# Nanobody mutations against a secreted serine-rich protein from Streptomyces

The starting design is a 122-residue nanobody that sits across loops, strands and a helical stretch of its target, a secreted serine-rich protein from Streptomyces. All structures and outcomes here are computed from models of the interface, not measured. Numbering is sequential along each chain rather than following an antibody scheme.

Target: MLRKAYVLGTAALVAALLTGCTSGSSGDRTDHANPAGADTTAPAAQPGKYRTLPEACGAVPRGTLEALLPGLAQITDPNQRERAYAGRATLTYDTDRRTGCRWKVESAHATDHLHVDFERVVSYDNTVSDDSQAESVFAAKQAAANLPEPTSIQSSGANSGSSSSPSSSASVPTDVATADLRPRALSDLGDEAFLDDSLTTSGSTSQQRTVTVAFRTSNVIVTIEYTEQPTRVGVVPDSEEMQDRARKLADQLADSLSD

Starting design: QVQLVESGGGVVQAGGSLRLSCAASGSTSNIKVMAWYRQAPGNVRRLVAAIEVYSGYPNYEDSVRGRFTISRDNAENTVSLQMNSLKPEDTAIYYCNVITSLFFDEGDIRSWGQGTQVTVSS

The predicted pose of the binder on its target:
């Protein structure tokens, strides 16, 4: 019986005020004619949904860690295994604004790294909401991830000077050849998201793949960096497998934050 | 792996201004954040301000908000802290530090410089 009072109170509050807002806010003329009202609406810039950050090393379930870092299950020394599952909190300038965790696992086949980073964005401009500031920060990070496309595709233009005929989709195989090596937006992950996948040479001839998944939910930006470096020369880490693992983790973190 | 050199400290009267500078050298290509910290005698080192390399997004400790401005020079890997309206409680050793993207054991260990002394006389 007492719980019904909570529900009724909250429902009544939400419905009434916002509907009036739609007609009033479209009254731009009133805003122009009434600068005093604009002054009193200076606090209109709203704080973001999130006031704190999760503890990052506890944010990833053990089963998910094992899926991304398969070498974890192969560690035989109990103390070494416990430390490997626990991860290491990243150094931060402020745990209320930035937290993160790193895991590193060496196996016979590869060294794998996982870094999860949470950033809570706050605006220092009374006219800009925390969410709007976070959108700007995320856009800059996404732009930085959009490196110039290193497409050797242009070299195939020897028979086509303009290459302005993309309609021949046969030249864009559904095969993995060009699949998902480039930065791209992701749908259905937070409010906005992207994925980056890069392959670099590490050491003399080792191939290192790094998959980055980043998303924003309100004023929190989450970044996942997932790196694999094989021990054997000439082995290339699988793009699709690493991307699937990183995206699964991203989905879990987004669900956890939406609570 | 990253070397940091702070400069610009000194003695100043309350209400005065100073500009600190920090130059980063060495393995700087992976720097994501540059920050200023301060440590008063007998206290822990605390954040003053930080700036994100890619976005230019700044962060400030509440007590310096509106008085201090952090800025970065992309071409020089230099971060600056403009300190205005200085108060005696701003007296401290100021340190620059960075956060990088490297994934090594202790790979995100911040490199501390020698610091620069700021003394605000009342």
């Amino acid at each position: 019986m007492l719980r019904k009072a909570y529900v009724l109170g909250t429902a009544a509050l939400v419905a009434a005020l916002l509907t009036g807002c739609t007609s009033g806010s479209s009254g731009d003329r009133t805003d122009h004619a009434n600068p005093a009202g604009a002054d009193t609406t200076a606090p209109a810039a709203q704080p973001g949904k999130y006031r704190t950050l999760p503890e990052a090393c506890g944010a990833v379930p053990r089963g998910t860690l094992e899926a991304l870092l398969p070498g974890l299950a192969q560690i035989t020394d109990p103390n070494q295994r416990e430390r490997a599952y626990a991860g290491r909190a990243t150094l931060t300038y402020d745990t209320d604004r930035r937290t993160g965790c790193r895991w590193k696992v060496e196996s016979a086949h590869a060294t794998d790294h996982l870094h999860v980073d949470f950033e809570r964005v706050v605006s220092y401009d009374n006219t800009v909401s925390d969410d709007s500031q976070a959108e700007s920060v995320f856009a800059a990070k996404q732009a930085a991830a959009n490196l110039p496309e290193p497409t050797s595709i242009q070299s195939s233009g020897a028979n086509s000077g303009s290459s302005s005929s993309p309609s021949s989709s046969a030249s864009v195989p559904t095969d993995v050849a060009t699949a998902d090596l480039r930065p791209r937006a992701l749908s259905d992950l937070g409010d906005e998201a992207f994925l980056d996948d890069s392959l670099t040479t590490s050491g003399s001839t080792s191939q290192q793949r790094t998959v980055t998944v980043a998303f924003r939910t309100s004023n929190v930006i989450v970044t996942i960096e997932y790196t694999e470096q094989p021990t054997r020369v000439g082995v290339v880490p699988d793009s699709e497998e690493m991307q699937d693992r990183a995206r699964k983790l991203a989905d879990q973190l987004a669900d956890s934050l939406s609570d | 792996q990253v070397q940091l050199v702070e400069s610009g400290g000194g003695v100043v009267q309350a209400g005065g201004s100073l500009r600190l500078s920090c130059a980063a050298s060495g393995s700087t290509s992976n720097i994501k954040v540059m920050a200023w910290y301060r440590q008063a005698p007998g206290n822990v080192r605390r954040l003053v301000a930080a700036i994100e390399v890619y976005s230019g997004y700044p962060n400030y400790e509440d007590s310096v908000r509106g008085r201090f401005t952090i800025s970065r020079d992309n071409a020089e890997n230099t971060v600056s802290l403009q300190m205005n309206s200085l108060k005696p409680e701003d007296t401290a050793i100021y340190y620059c530090n960075v956060i990088t993207s490297l994934f090594f054991d202790e790979g995100d260990i911040r490199s501390w410089g020698q610091g620069t002394q700021v003394t605000v006389s009342s």

Binder V33, L47, A50, N59 and I99 surround target Y93. In CDR2, E52 forms a salt bridge with target R98, and Y57 lies against target V121, V122, Q133 and V137. Framework Y60 and R65 meet target Y124, while CDR3 reaches target L91, T92, R102 and H113. Each variant is built on the template, meaning the best design so far, and compared with it.

## R110E

When you put R110E into the binder, predicted affinity rises sharply, and this variant becomes the template. In CDR3, arginine rests against target L91, whereas glutamate only grazes it. Elsewhere, binder E52 and Y54 gain hydrogen bonds to target Y93 and E119, respectively, though some nonpolar contacts go. The charge reversal may suit a surface bearing target R98 and R102, but E110 forms no salt bridge, so the benefit looks indirect.

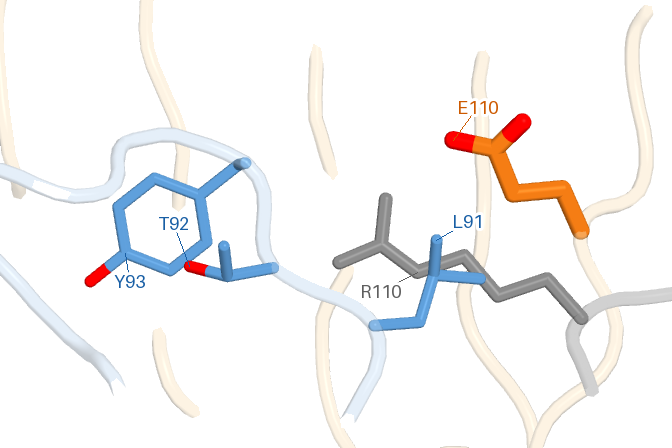
R110E near target L91, T92 and Y93, with the old side chain gray, the new one orange and target residues blue. In every panel, a dashed line is a polar contact in that particular model; the text goes by what most predictions agree on, which may be fewer bonds.

## Y57G

Against the target, the Y57G form is predicted to perform far worse than the template. This CDR2 tyrosine covers target V121, Q133 and V137 and hydrogen-bonds to the backbone of target V122. Glycine keeps none of this, the binder moves, and binder Y54 loses contacts too. The ring and hydroxyl probably anchor the loop.

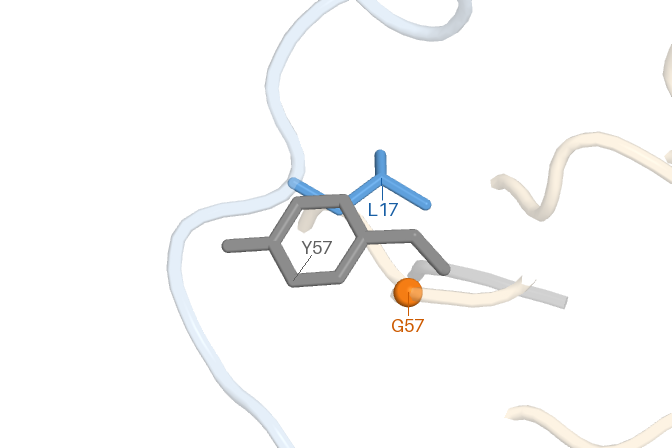
Y57G with the old binder laid onto the new pose, showing target L17.

## Y54H

Here's what Y54H does to this binder: it lowers predicted affinity. The CDR2 tyrosine hydrogen-bonds to target E119 and lies along V137, A140 and K141 of the target helix. Histidine merely brushes A140, and is probably too short to bridge helix and strand.

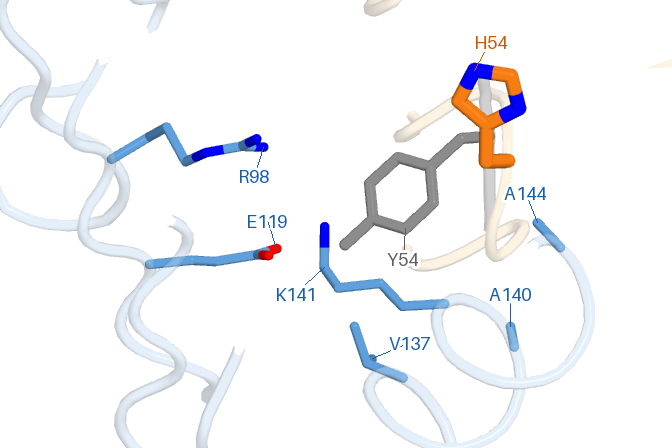
Y54H among target R98, E119, V137, A140, K141 and A144.

## N59L

What happens to predicted binding with N59L is that it drops steeply. The CDR2 asparagine hydrogen-bonds to target Y93. Leucine is similar in size and contacts target Y93 and R97, but cannot make that bond. Binder R65 and D108 also lose hydrogen bonds to the target backbone, suggesting that the polar amide helps seat the wider interface.

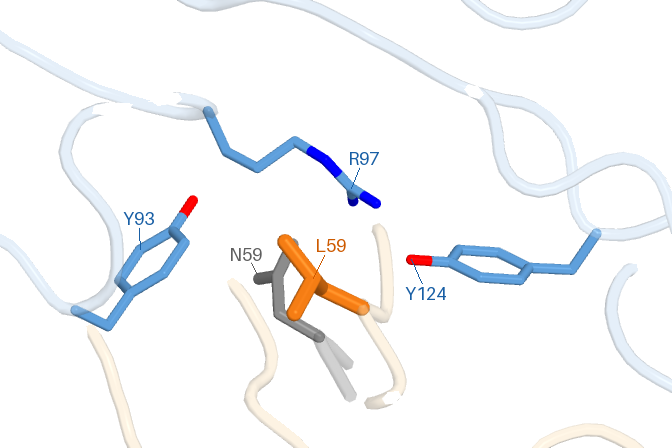
N59L beside target Y93, R97 and Y124.

## A50T/I109Y

When you put A50T/I109Y into the binder, predicted affinity falls sharply. In CDR3, Y109 presses on target L91 more than isoleucine does, but in CDR2, T50 has less contact with target Y93 than alanine. The binder repositions, and its V33 and E52 lose their hold on Y93. Branched threonine may crowd that ring, although neither mutation is tested alone.

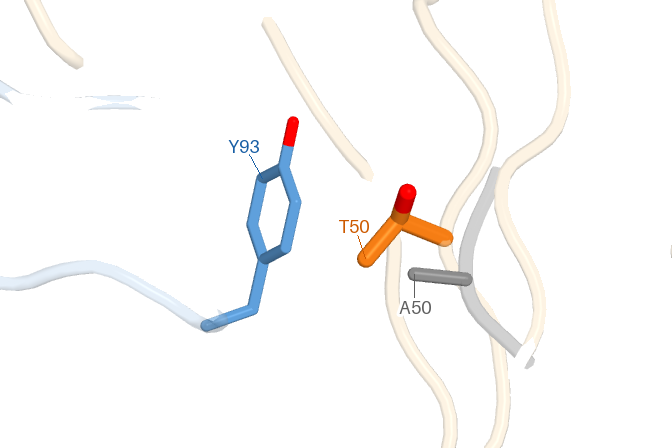
A50T next to target Y93.

## E52R/D108N

Against the target, the E52R/D108N form is predicted to do far worse than the template, and its placement is too uncertain to read contacts from. In the template, binder E52 forms a salt bridge with target R98, and D108 in CDR3 with target R102. Reversing one charge and neutralizing the other plausibly costs both pairings, but their shares cannot be separated.

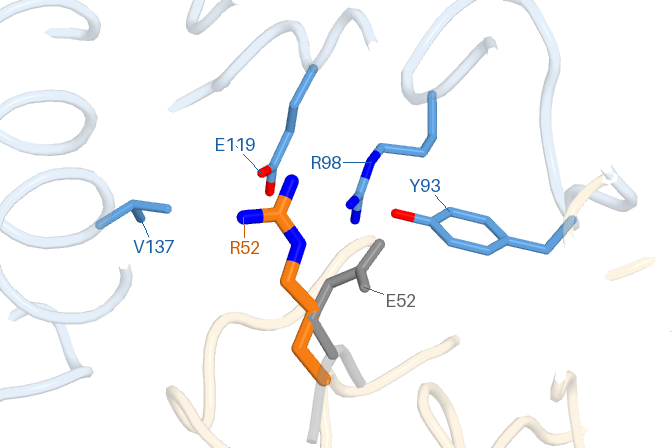
E52R with the variant laid onto the template's pose, showing target Y93, R98, E119 and V137.

## P58N

Here's what P58N does to this binder: it greatly lowers predicted affinity. The CDR2 proline only skims target Y124. With asparagine, the binder sits differently, and position 58 grazes target T10 near the start of that chain. Proline's rigidity may hold binder Y57 and N59 in place, which would matter more than its own light contact.

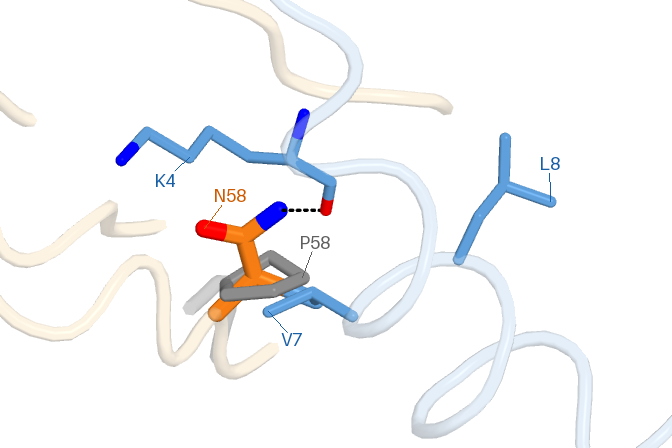
P58N with the old binder laid onto the new pose, showing target K4, V7 and L8.

## G56N/D105S

What happens to predicted binding with G56N/D105S is that it stays about level, so the template is kept. Position 56 in CDR2 has no lasting contact either way. In CDR3, D105 leans on target K104, while serine just brushes target H113. Binder N59 gains a hydrogen bond to target R97 and binder R65 loses one to the backbone of target S123, perhaps an even trade.

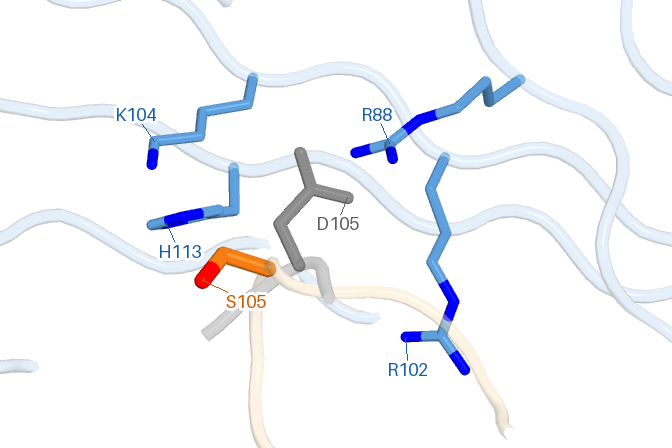
D105S among target R88, R102, K104 and H113.

## E110D

When you put E110D into the binder, predicted affinity falls a long way. Aspartate keeps the charge but is one methylene shorter, and the light contact with target L91 disappears. The binder moves, and its V33, A50 and E52 lose contacts with target Y93. Negative charge alone is evidently not enough here, though so small a local change leaves the size of the drop unexplained.

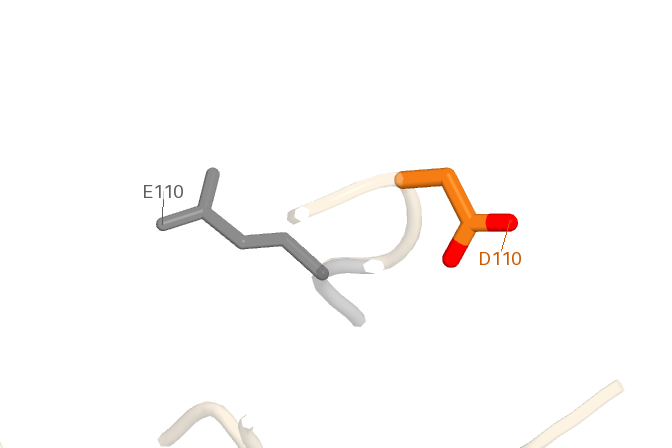
E110D with the old binder laid onto the new pose and no target residue close enough to draw.

## S55V

Against the target, the S55V form is predicted to perform worse than the template. The CDR2 serine skims target V137 and A140, and valine sits more firmly on V137. However, binder Y54 loses its hydrogen bond to target E119 and its contacts with target V137 and K141. The new nonpolar contact seems to come at a neighbor's expense.

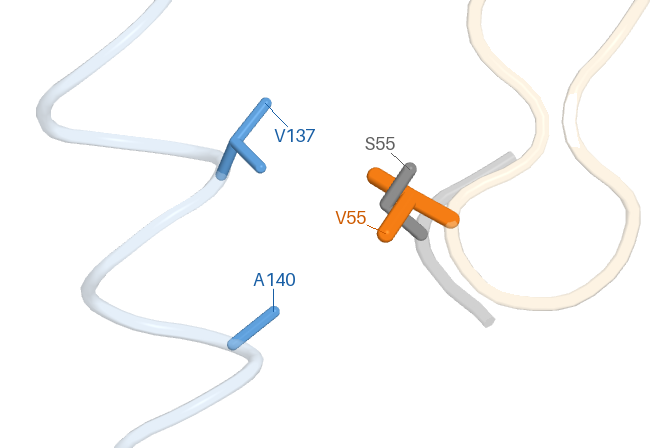
S55V beside target V137 and A140.

## D105Q

Here's what D105Q does to this binder: it lowers predicted affinity severely. Glutamine trades aspartate's contact with target K104 for glancing ones with target R102, H113 and H115. Over in CDR2, Y54 loses its hydrogen bond to target E119. Lost charge is an incomplete explanation, since the variant containing D105S holds level.

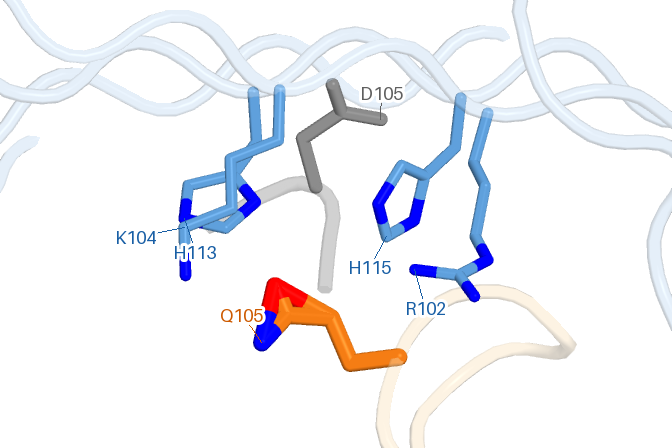
D105Q with the old binder laid onto the new pose, showing target R102, K104, H113 and H115.

## E52I/D108H

What happens to predicted binding with E52I/D108H is that it goes far down. Both salt bridges, to target R98 and R102, disappear, as do the hydrogen bonds from binder E52 to target Y93 and from binder D108 to the backbone of target L91. The replacements make only faint contact. This again suggests that the pair of carboxylates matters, without showing which matters more.

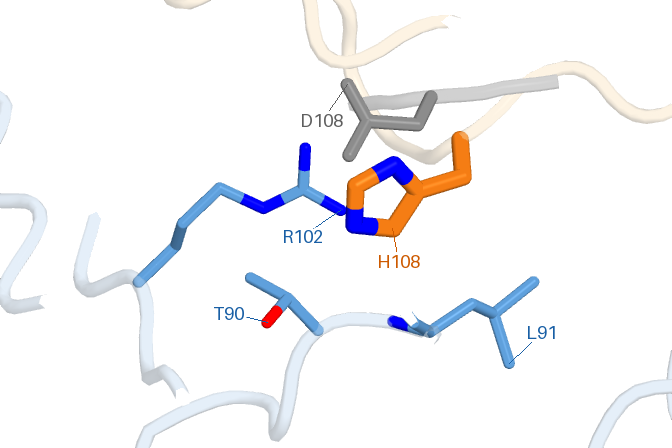
D108H near target T90, L91 and R102.

## S101G/I109Y

When you put S101G/I109Y into the binder, predicted affinity rises, and this variant becomes the template, keeping R110E. Position 101 has no lasting contact before or after, and tyrosine at 109 grazes target L91 much as isoleucine does. The gains appear in CDR2: Y54 settles against target E119, Y57 against target V122, and N59 hydrogen-bonds to target R97. A reshaped CDR3 may let the binder sit better, but neither mutation can be credited alone.

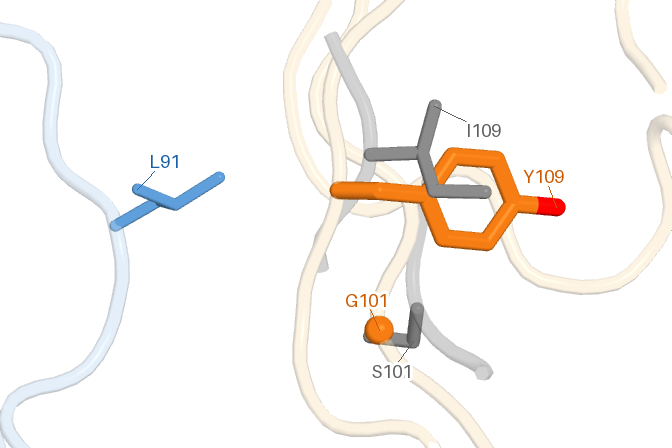
I109Y and S101G, with target L91.

## D105W

Against the target, the D105W form is predicted to perform on a par with the template, which is retained. In this template D105 has no persistent contact, while tryptophan spreads over target R102, H113 and H115. The added surface brings no clear gain. Its tolerance here also argues against simple crowding as the reason for the D105Q result.

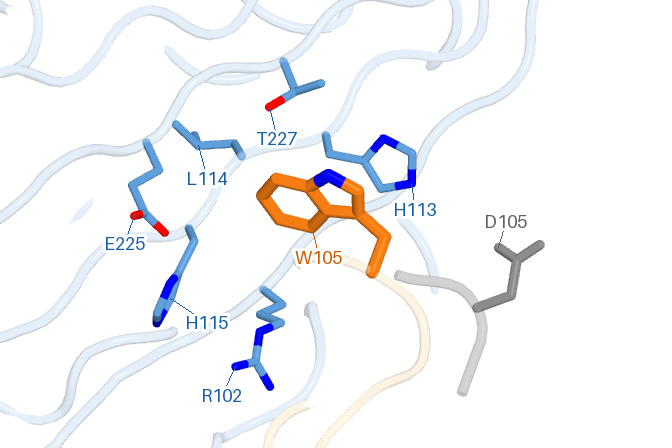
D105W among target R102, H113, L114, H115, E225 and T227.

## S55A

Here's what S55A does to this binder: it lowers predicted affinity. Alanine, like valine, makes closer contact with target V137 than serine does, and again a neighbor suffers, as binder Y57 leaves target Y124. Since alanine is small, the shared problem may be loss of the hydroxyl rather than bulk.

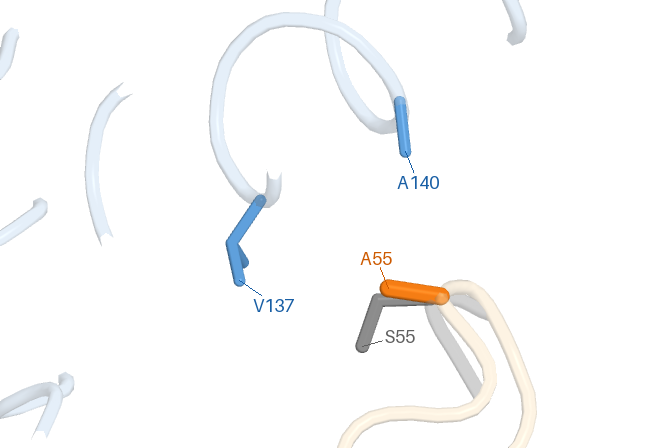
S55A beside target V137 and A140.

## E52W/F104N

What happens to predicted binding with E52W/F104N is that it falls heavily. Tryptophan keeps a hydrogen bond to target Y93 and lies against target R98, but cannot form the salt bridge. In CDR3, F104 rests on target H113, which asparagine hardly reaches. Binder Y54 and Y57 each lose some contact too. Either mutation, or both, could be responsible.

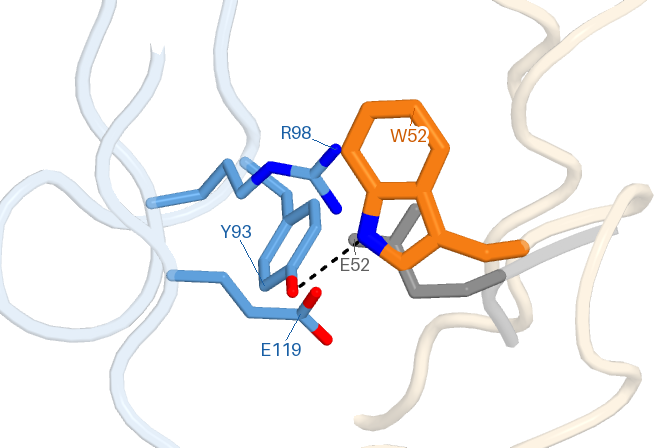
E52W among target Y93, R98 and E119.

## The resulting design

The best design carries S101G/I109Y/R110E. It is predicted to bind far better than the starting design, and its interface is modelled with confidence.

Final sequence: QVQLVESGGGVVQAGGSLRLSCAASGSTSNIKVMAWYRQAPGNVRRLVAAIEVYSGYPNYEDSVRGRFTISRDNAENTVSLQMNSLKPEDTAIYYCNVITGLFFDEGDYESWGQGTQVTVSS

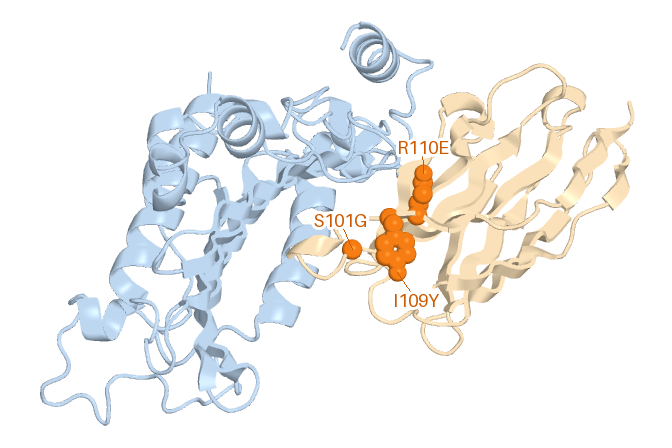
The whole final complex, with the target pale blue, the binder pale orange and side chains that differ from the start as orange spheres.

## What this target wants from a binder

The predictions favor a snug enclosure of target Y93 by nonpolar binder V33, L47 and A50, with hydrogen bonds from E52 and N59. They favor tyrosines at binder 54 and 57, long enough to lie against target V137 while hydrogen-bonding to target E119 and the V122 backbone. Serine at 55 and proline at 58 appear to support these CDR2 contacts.

Acidic side chains at binder 52 and 108 suit target R98 and R102, though this evidence comes only from double mutations. In CDR3, the predictions prefer glutamate at 110 over arginine or aspartate, and favor G101 and Y109 as a pair.

The changes to avoid are those that shorten the CDR2 tyrosines, remove the salt bridges, or make binder 55 or 59 nonpolar, along with glutamine at 105. Extra contact alone is a poor guide: the predicted gains come with new hydrogen bonds from CDR2, away from the mutated positions.